# Changing a nanobody against a plasmid maintenance system killer protein

The target was the plasmid maintenance system killer from Gemmatimonadaceae.

Target sequence, possibly a single domain of the protein: MELHSFRHKALERFYRRGSDRGLPAHSADKLRNQLAFLESMSDPRELKTPVLRWKAHQLSGERAGTWALSVTANWRLTFTVDDRGRDIRVHQGHE

Starting nanobody, numbered sequentially along the chain: QVQLVESGGGLVQPGGSLRLSCAASGFTVSVGNTAWFRQAPGKEREGVSWLNGADGTTTYVDSVKDRFTISRHNANNTVYLQMNMLKPEDTAIYYCAARGGFKPRTNPSDYDYWGQGTQVTVSS

The two are predicted to dock like this:
Amino acid sequence: MELHSFRHKALERFYRRGSDRGLPAHSADKLRNQLAFLESMSDPRELKTPVLRWKAHQLSGERAGTWALSVTANWRLTFTVDDRGRDIRVHQGHE
Amino acid sequence: QVQLVESGGGLVQPGGSLRLSCAASGFTVSVGNTAWFRQAPGKEREGVSWLNGADGTTTYVDSVKDRFTISRHNANNTVYLQMNMLKPEDTAIYYCAARGGFKPRTNPSDYDYWGQGTQVTVSS
């Protein structure tokens, strides 16, 4: 799937240019692996594979349909998939 | 802003060698993906060599395999293309390119950042 847009500036810089400034300490390798997986996957349900251990789930309430991945104990990567299920919009990383 | 600046092109006899350099700023070559493309007169831009920033894996188009070597120097944030055993058909403008993201891609349309190009001419 294509990562089309980012609402989090530090994640966008990391994805587009490789800078880890503004990311949680020691998170760059895990975030790179997660973002690479998002690029390679055909369906976000692939993230629920137990070996990944990313605690992938969909949020409820106002953010229903948004996916969340654990990055650190206090920081999550969240994203939505577009109507066609082909493009990913990265919304934020946040505790 | 990302800048890519190529250098090292020129005129060389068949069988000769050149080393192209691509100095990057605003893009981290030890993390991101970089590549060399070329465009001969009257032809479409084609891939030459690709370097995966994450694992250092290199790939080449068949016509340059065993003659060209892509490499990088992380401390000076520079990518190189060593070109040996040059042939007249290697004559082209050579472009350094980089892309955001971590999955390797081969097509020119997948690359976000481009240098101005450097001319390589192989002539007897």

Every structure and effect described here was computed by a predictive model, and none was measured.

## Round 1: F102→D

Changing F102 in the binder's CDR3 to aspartate sharply decreased predicted affinity. The phenyl ring had rested among target F14, Y15, R32, L35 and A36, while its backbone hydrogen-bonded to target E39. The variant could not be placed reliably on the target. A short, charged side chain probably left this largely nonpolar pocket unfilled and was costly to remove from water.

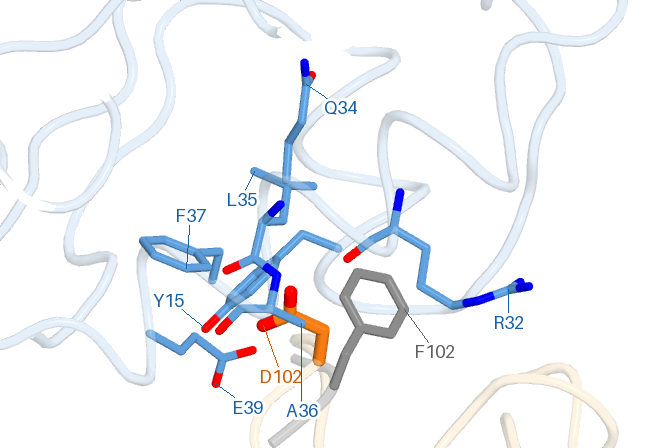
F102→D laid onto the earlier design's pose near target Y15, R32, L35, A36 and E39, with the old side chain gray, the new one orange and target residues blue. Each close-up shows one of several predicted models, with close polar atoms joined by dashes; the text counts only contacts that most of the models share.

## Round 2: F102→L

The change F102→L was computed to be strongly unfavorable, and the binding pose was again uncertain. Leucine is nonpolar but smaller than phenylalanine, with no flat ring to set against target F14 and Y15. Hydrophobicity alone appeared insufficient for this pocket, and the binder kept F102.

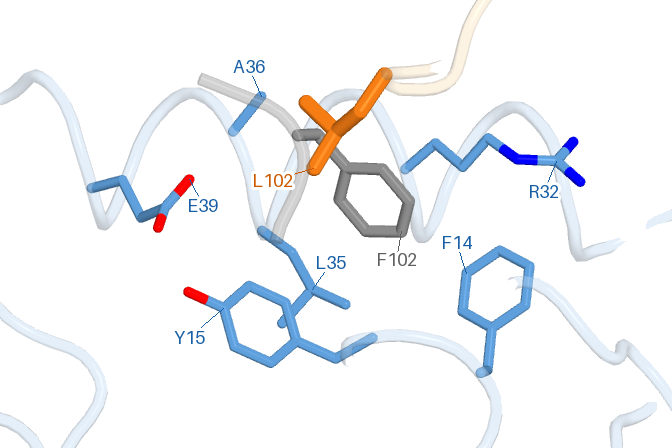
F102→L among target F14, Y15, R32, L35, A36 and E39.

## Round 3: G26→L, G100→R and G101→A

With G26→L in CDR1 and G100→R and G101→A in CDR3, predicted affinity decreased steeply. Binder G26 had only grazed target R17, and G100 had grazed target Y15 and R16, whereas G101 had shared a backbone hydrogen bond with target Y15.

No dependable pose emerged. Glycine fits tight spaces and allows unusual backbone angles, so an added side chain may have distorted either loop, but the loss could not be assigned to one change. The starting nanobody remained the best design so far.

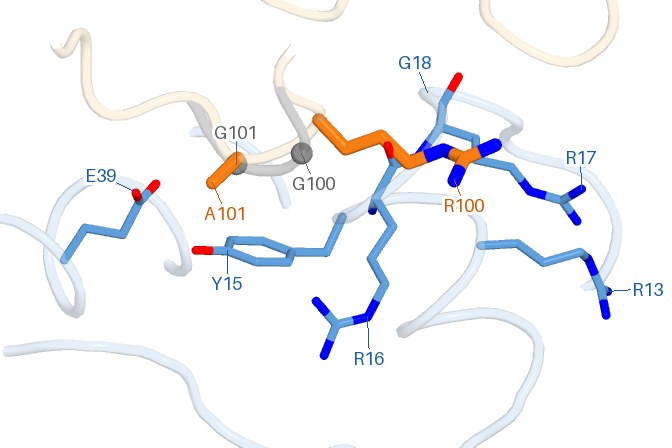
G100→R and G101→A laid onto the earlier design's pose near target Y15, R16, R17 and E39.

## Round 4: A54→E

In CDR2, A54→E increased predicted affinity. Both alanine and glutamate lay against target R32, and the backbone of binder V31 gained a hydrogen bond to that arginine. A negative charge may have suited the surroundings of the positive R32, although no salt bridge was modelled. E54 was carried forward.

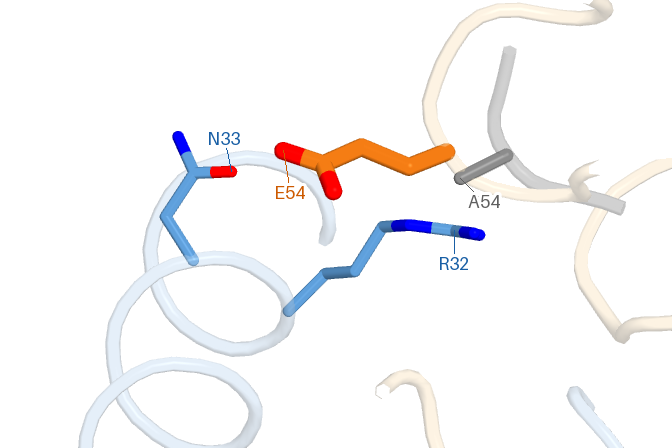
A54→E beside target R32 and N33.

## Round 5: F27→Y, V31→Y and K103→R

The combination of F27→Y and V31→Y in CDR1 with K103→R in CDR3 was computed to be favorable. Binder Y27 lay against target R17, as the phenylalanine had. Binder R103 still touched target E39 and also reached S40, but lacked the lysine's backbone hydrogen bond to E39.

Contacts changed most at binder position 31. Valine had touched target G18 and bonded through its backbone to R32. Tyrosine spread across target F14, G18, D20, A28 and R32 and hydrogen-bonded to D20, a plausible fit for a broad ring with a polar tip. The backbone of binder E54 also gained a hydrogen bond to target R32. The separate contributions were unresolved, and all three changes entered the best design so far.

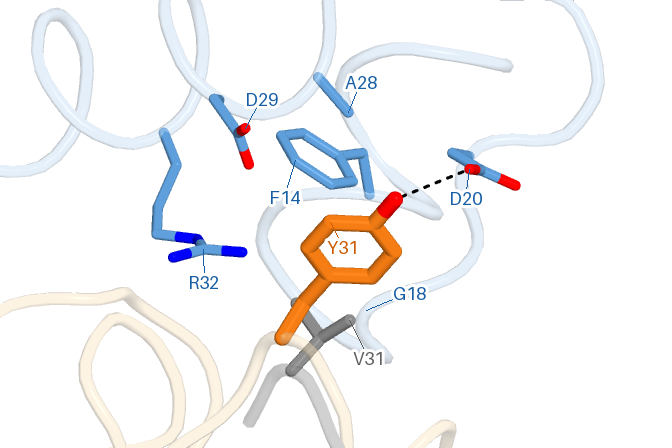
V31→Y among target F14, G18, D20, A28, D29 and R32.

## Round 6: D55→E

Lengthening a CDR2 side chain with D55→E decreased predicted affinity. Aspartate had made no lasting contact with the target, while glutamate formed a salt bridge with target R32. However, binder Y31 lost its packing against target G18 and R32, and binder E54 lost its backbone bond to R32 and came near the similarly charged target D29. The new ion pair apparently cost more in neighboring interactions than it supplied, so D55 stayed.

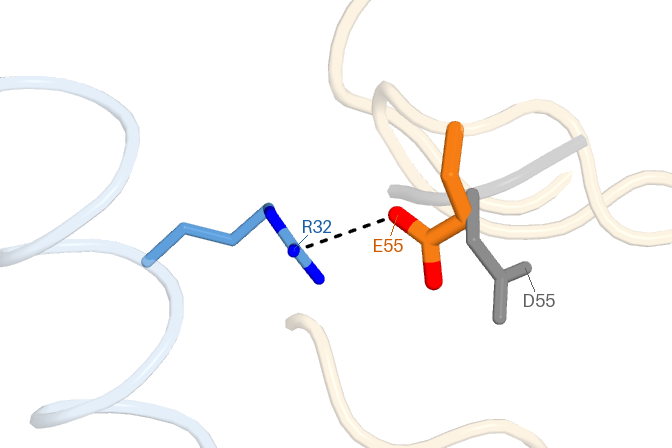
D55→E beside target R32.

## Round 7: R105→G

A large decrease in predicted affinity followed R105→G in CDR3. The arginine had formed a salt bridge with target E39, and glycine offered no steady contact in its place. Loss of that charge pair was the likeliest cause, perhaps compounded by a looser loop. R105 was retained.

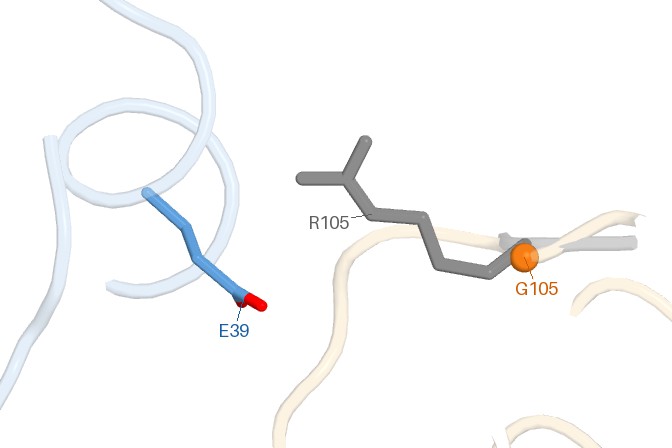
R105→G with target E39.

## Round 8: G101→R

Replacing binder G101 with arginine was computed to be highly unfavorable. The new side chain lay against target Y15 and E39 and formed a salt bridge with target E2, and the backbone of binder G100 gained a hydrogen bond to target R16. Yet the arginine also sat near the positive charge of R16, and the backbone bond to Y15 disappeared. Repulsion or strain in the loop may have outweighed the added contacts, and the change was discarded.

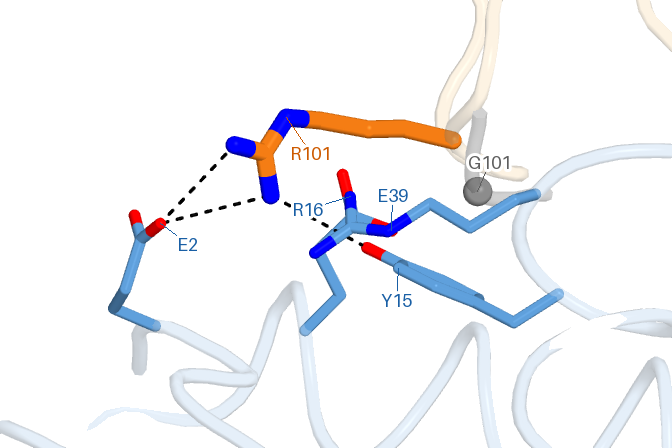
G101→R among target E2, Y15, R16 and E39.

## Round 9: Y31→V, E54→N and R103→K

Together, Y31→V, E54→N and R103→K decreased predicted affinity. Binder V31 touched target F14 and G18 but lacked the tyrosine's contacts with D20, A28 and R32. Binder N54 lay against target R32 and hydrogen-bonded to it, while K103 regained the backbone bond to target E39 and did not reach S40.

The smaller footprint at position 31 and the missing charge at 54 were both plausible causes, though neither was isolated. The round 5 variant remained the best design so far.

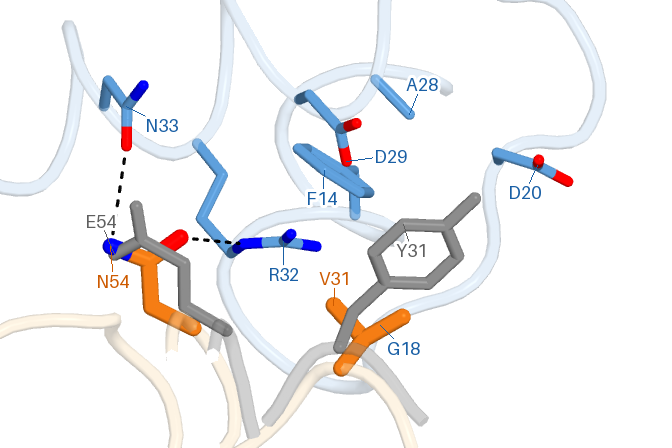
Y31→V and E54→N with target F14, G18, D20, A28 and R32.

## Round 10: Y113→I

Predicted affinity decreased greatly with Y113→I in CDR3. Tyrosine had hydrogen-bonded to the backbone of target R16, whereas the shorter, nonpolar isoleucine made no stable contact. Binder Y31 also lost contact with target R32, as did binder R103 with target S40. These wider losses suggested that Y113, which was kept, helped to orient the nanobody.

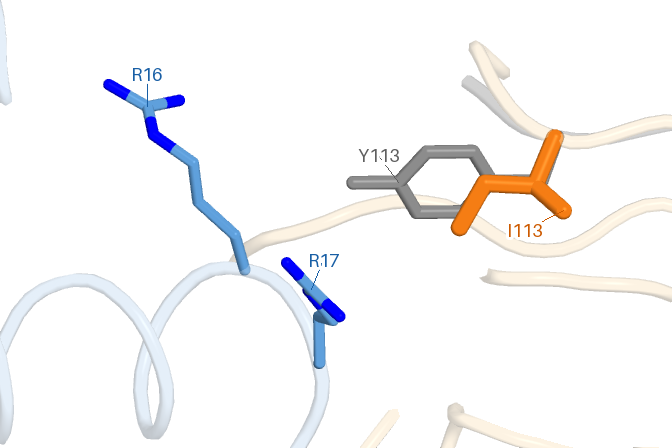
Y113→I near target R16 and R17.

## Round 11: F102→W

Enlarging the binder's ring with F102→W was computed to be very unfavorable, and no trustworthy pose was obtained. Tryptophan was probably too bulky for the space among target F14, Y15, R32, L35 and A36. Taken with aspartate and leucine, it pointed to a pocket that selected for shape as well as nonpolar character. F102 stayed.

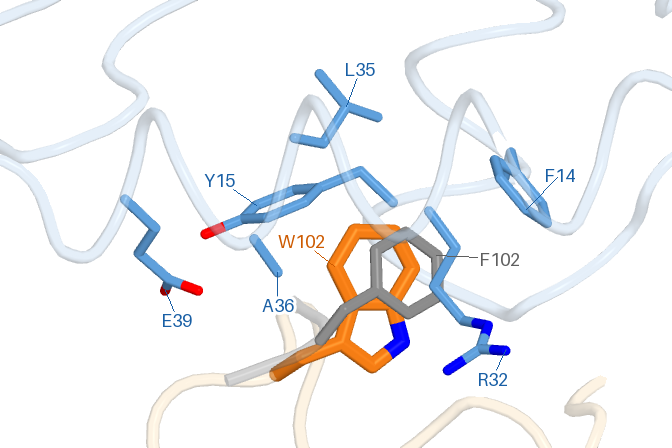
F102→W among target F14, Y15, R32, L35, A36 and E39.

## Round 12: Y27→F, Y31→T and R105→K

When Y27→F, Y31→T and R105→K were combined, predicted affinity decreased sharply. Binder F27 still rested on target R17, but T31 reached only target G18, touching it and hydrogen-bonding to its backbone. Binder K105 merely brushed target E39, so keeping the positive charge had not preserved the salt bridge.

Backbone hydrogen bonds from binder E54 to target R32 and from binder F102 to target E39 were also lost. Weakening in several loops could have contributed, and none of these changes was adopted.

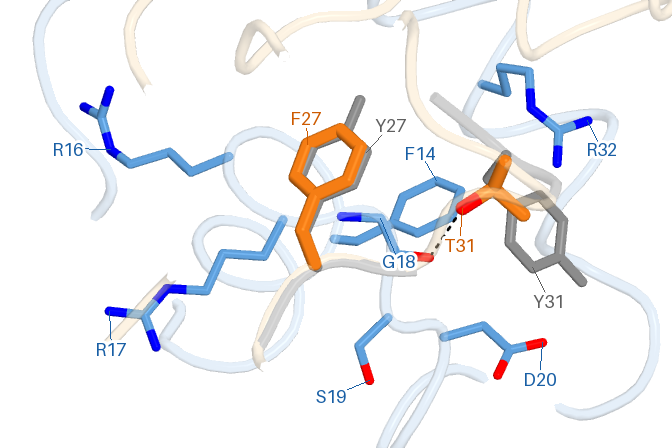
Y31→T and Y27→F with target F14, R17, G18, D20 and R32.

## Round 13: R99→G

Removing a CDR3 side chain with R99→G increased predicted affinity. The arginine's salt bridge with target E39 vanished, and glycine made no steady contact. Binder G101 also lost its backbone bond to target Y15, and binder Y31 and R103 lost contact with target G18 and S40, respectively.

These losses did not explain the gain. Binder R105 still paired with E39, so R99 may have been redundant, and its removal may have eased crowding among the loop's positive charges. This variant became the best design so far.

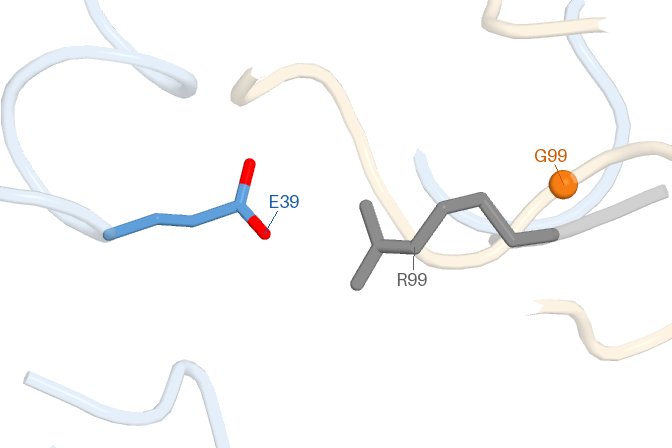
R99→G with target E39.

## Round 14: G26→W

In CDR1, G26→W was computed to be strongly unfavorable. Glycine and tryptophan both made only glancing contact with target R17, so the contacts offered no explanation. The loop may have needed glycine's backbone freedom, which would also fit round 3. G26 was retained.

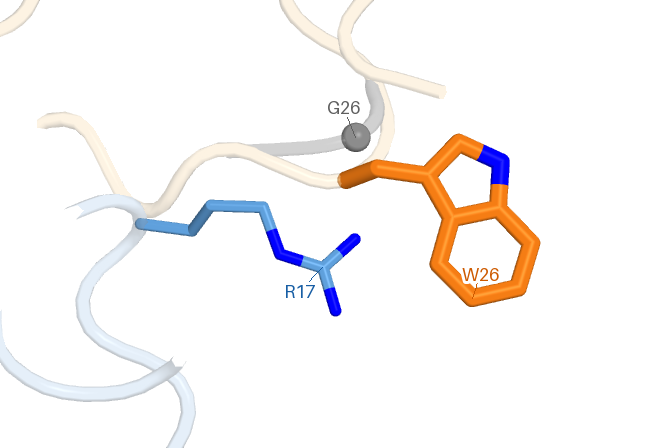
G26→W near target R17.

## Round 15: G101→N

The binder change G101→N brought a steep decrease in predicted affinity. By this stage glycine only skimmed target Y15 and E39, yet the asparagine variant had no reliable pose. Because the backbone bond to Y15 was already absent, the value of G101 more likely lay in its small size or the loop shape it allowed. The glycine stayed.

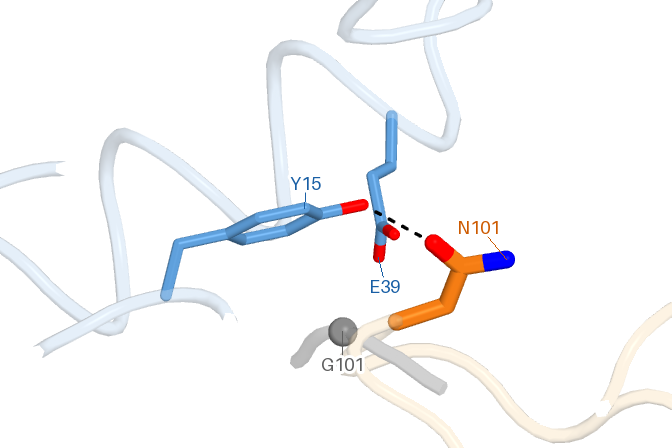
G101→N near target Y15 and E39.

## Round 16: D112→A

Changing binder D112 to alanine greatly decreased predicted affinity. The aspartate had no persistent target contact, but without it the complex could not be modelled with confidence. It may have supported the shape of CDR3 from within the nanobody, something the interface contacts could not establish. D112 was kept.

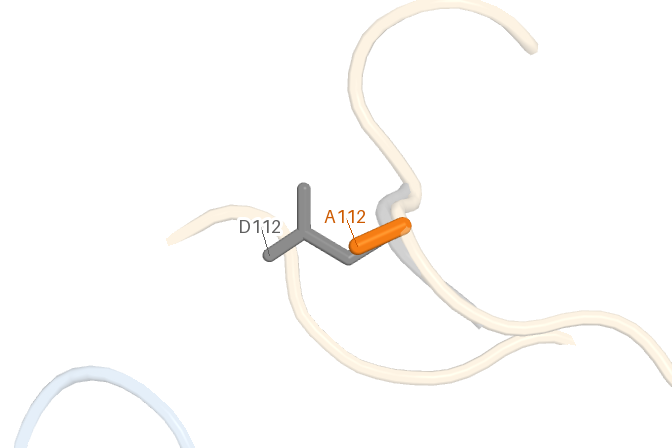
D112→A laid onto the earlier design's pose, with no target residue close enough to be drawn.

## Round 17: Y31→K

The CDR1 change Y31→K was computed to be highly unfavorable. Tyrosine had covered target F14, D20, A28 and R32 and hydrogen-bonded to D20, while the lysine variant's placement was uncertain. Lysine could in principle have paired with D20, but its flexible chain probably replaced the ring poorly, and R32 may have repelled it. Y31 was retained.

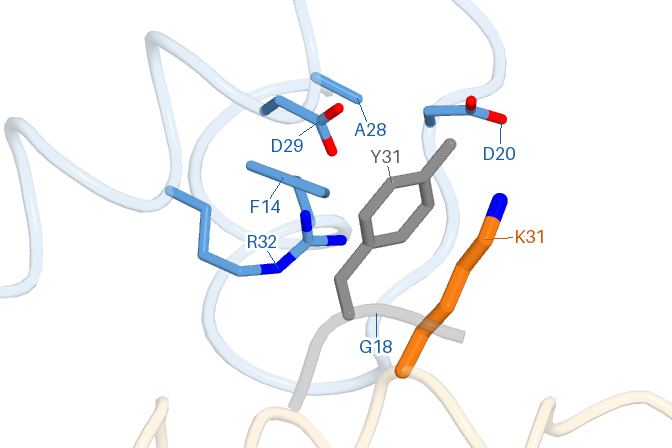
Y31→K among target F14, G18, D20, A28, D29 and R32.

## The resulting design

The best design overall came from round 13 and carried F27→Y, V31→Y, A54→E, R99→G and K103→R. Its predicted affinity was far higher than that of the starting nanobody, and its interface was modelled with moderate confidence.

Final sequence: QVQLVESGGGLVQPGGSLRLSCAASGYTVSYGNTAWFRQAPGKEREGVSWLNGEDGTTTYVDSVKDRFTISRHNANNTVYLQMNMLKPEDTAIYYCAAGGGFRPRTNPSDYDYWGQGTQVTVSS

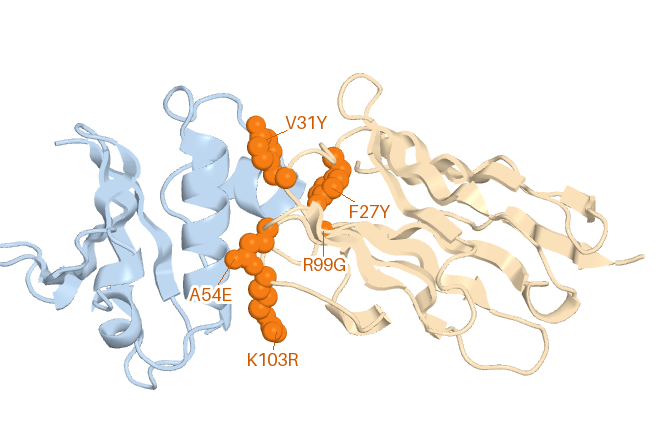
The whole final complex, with the target pale blue, the binder pale orange and the side chains that differ from the start as orange spheres.

## What the predictions favored against this target

The predictions favored two aromatic anchors on the binder. Position 102 preferred phenylalanine in the pocket formed by target F14, Y15, R32, L35 and A36, where charged, smaller and larger replacements all fared poorly. Position 31 preferred tyrosine, covering target F14, A28 and R32 and hydrogen-bonding to D20, although only the lysine replacement was tested alone.

Around these anchors, the predictions favored arginine at binder position 105 to pair with target E39, tyrosine at 113 to bond with the backbone of target R16, and glutamate at 54 beside target R32. Glycine was preferred to arginine at 99. Binder Y27 and R103 lay against target R17 and E39, respectively, but their individual value was unresolved.

The computed results argued against adding side chains at binder G26 or G101 and against removing the carboxylate of D112, even though these residues touched the target little or not at all. They also argued against gaining a salt bridge at the cost of neighboring contacts or of bringing like charges together, as happened with D55→E and G101→R.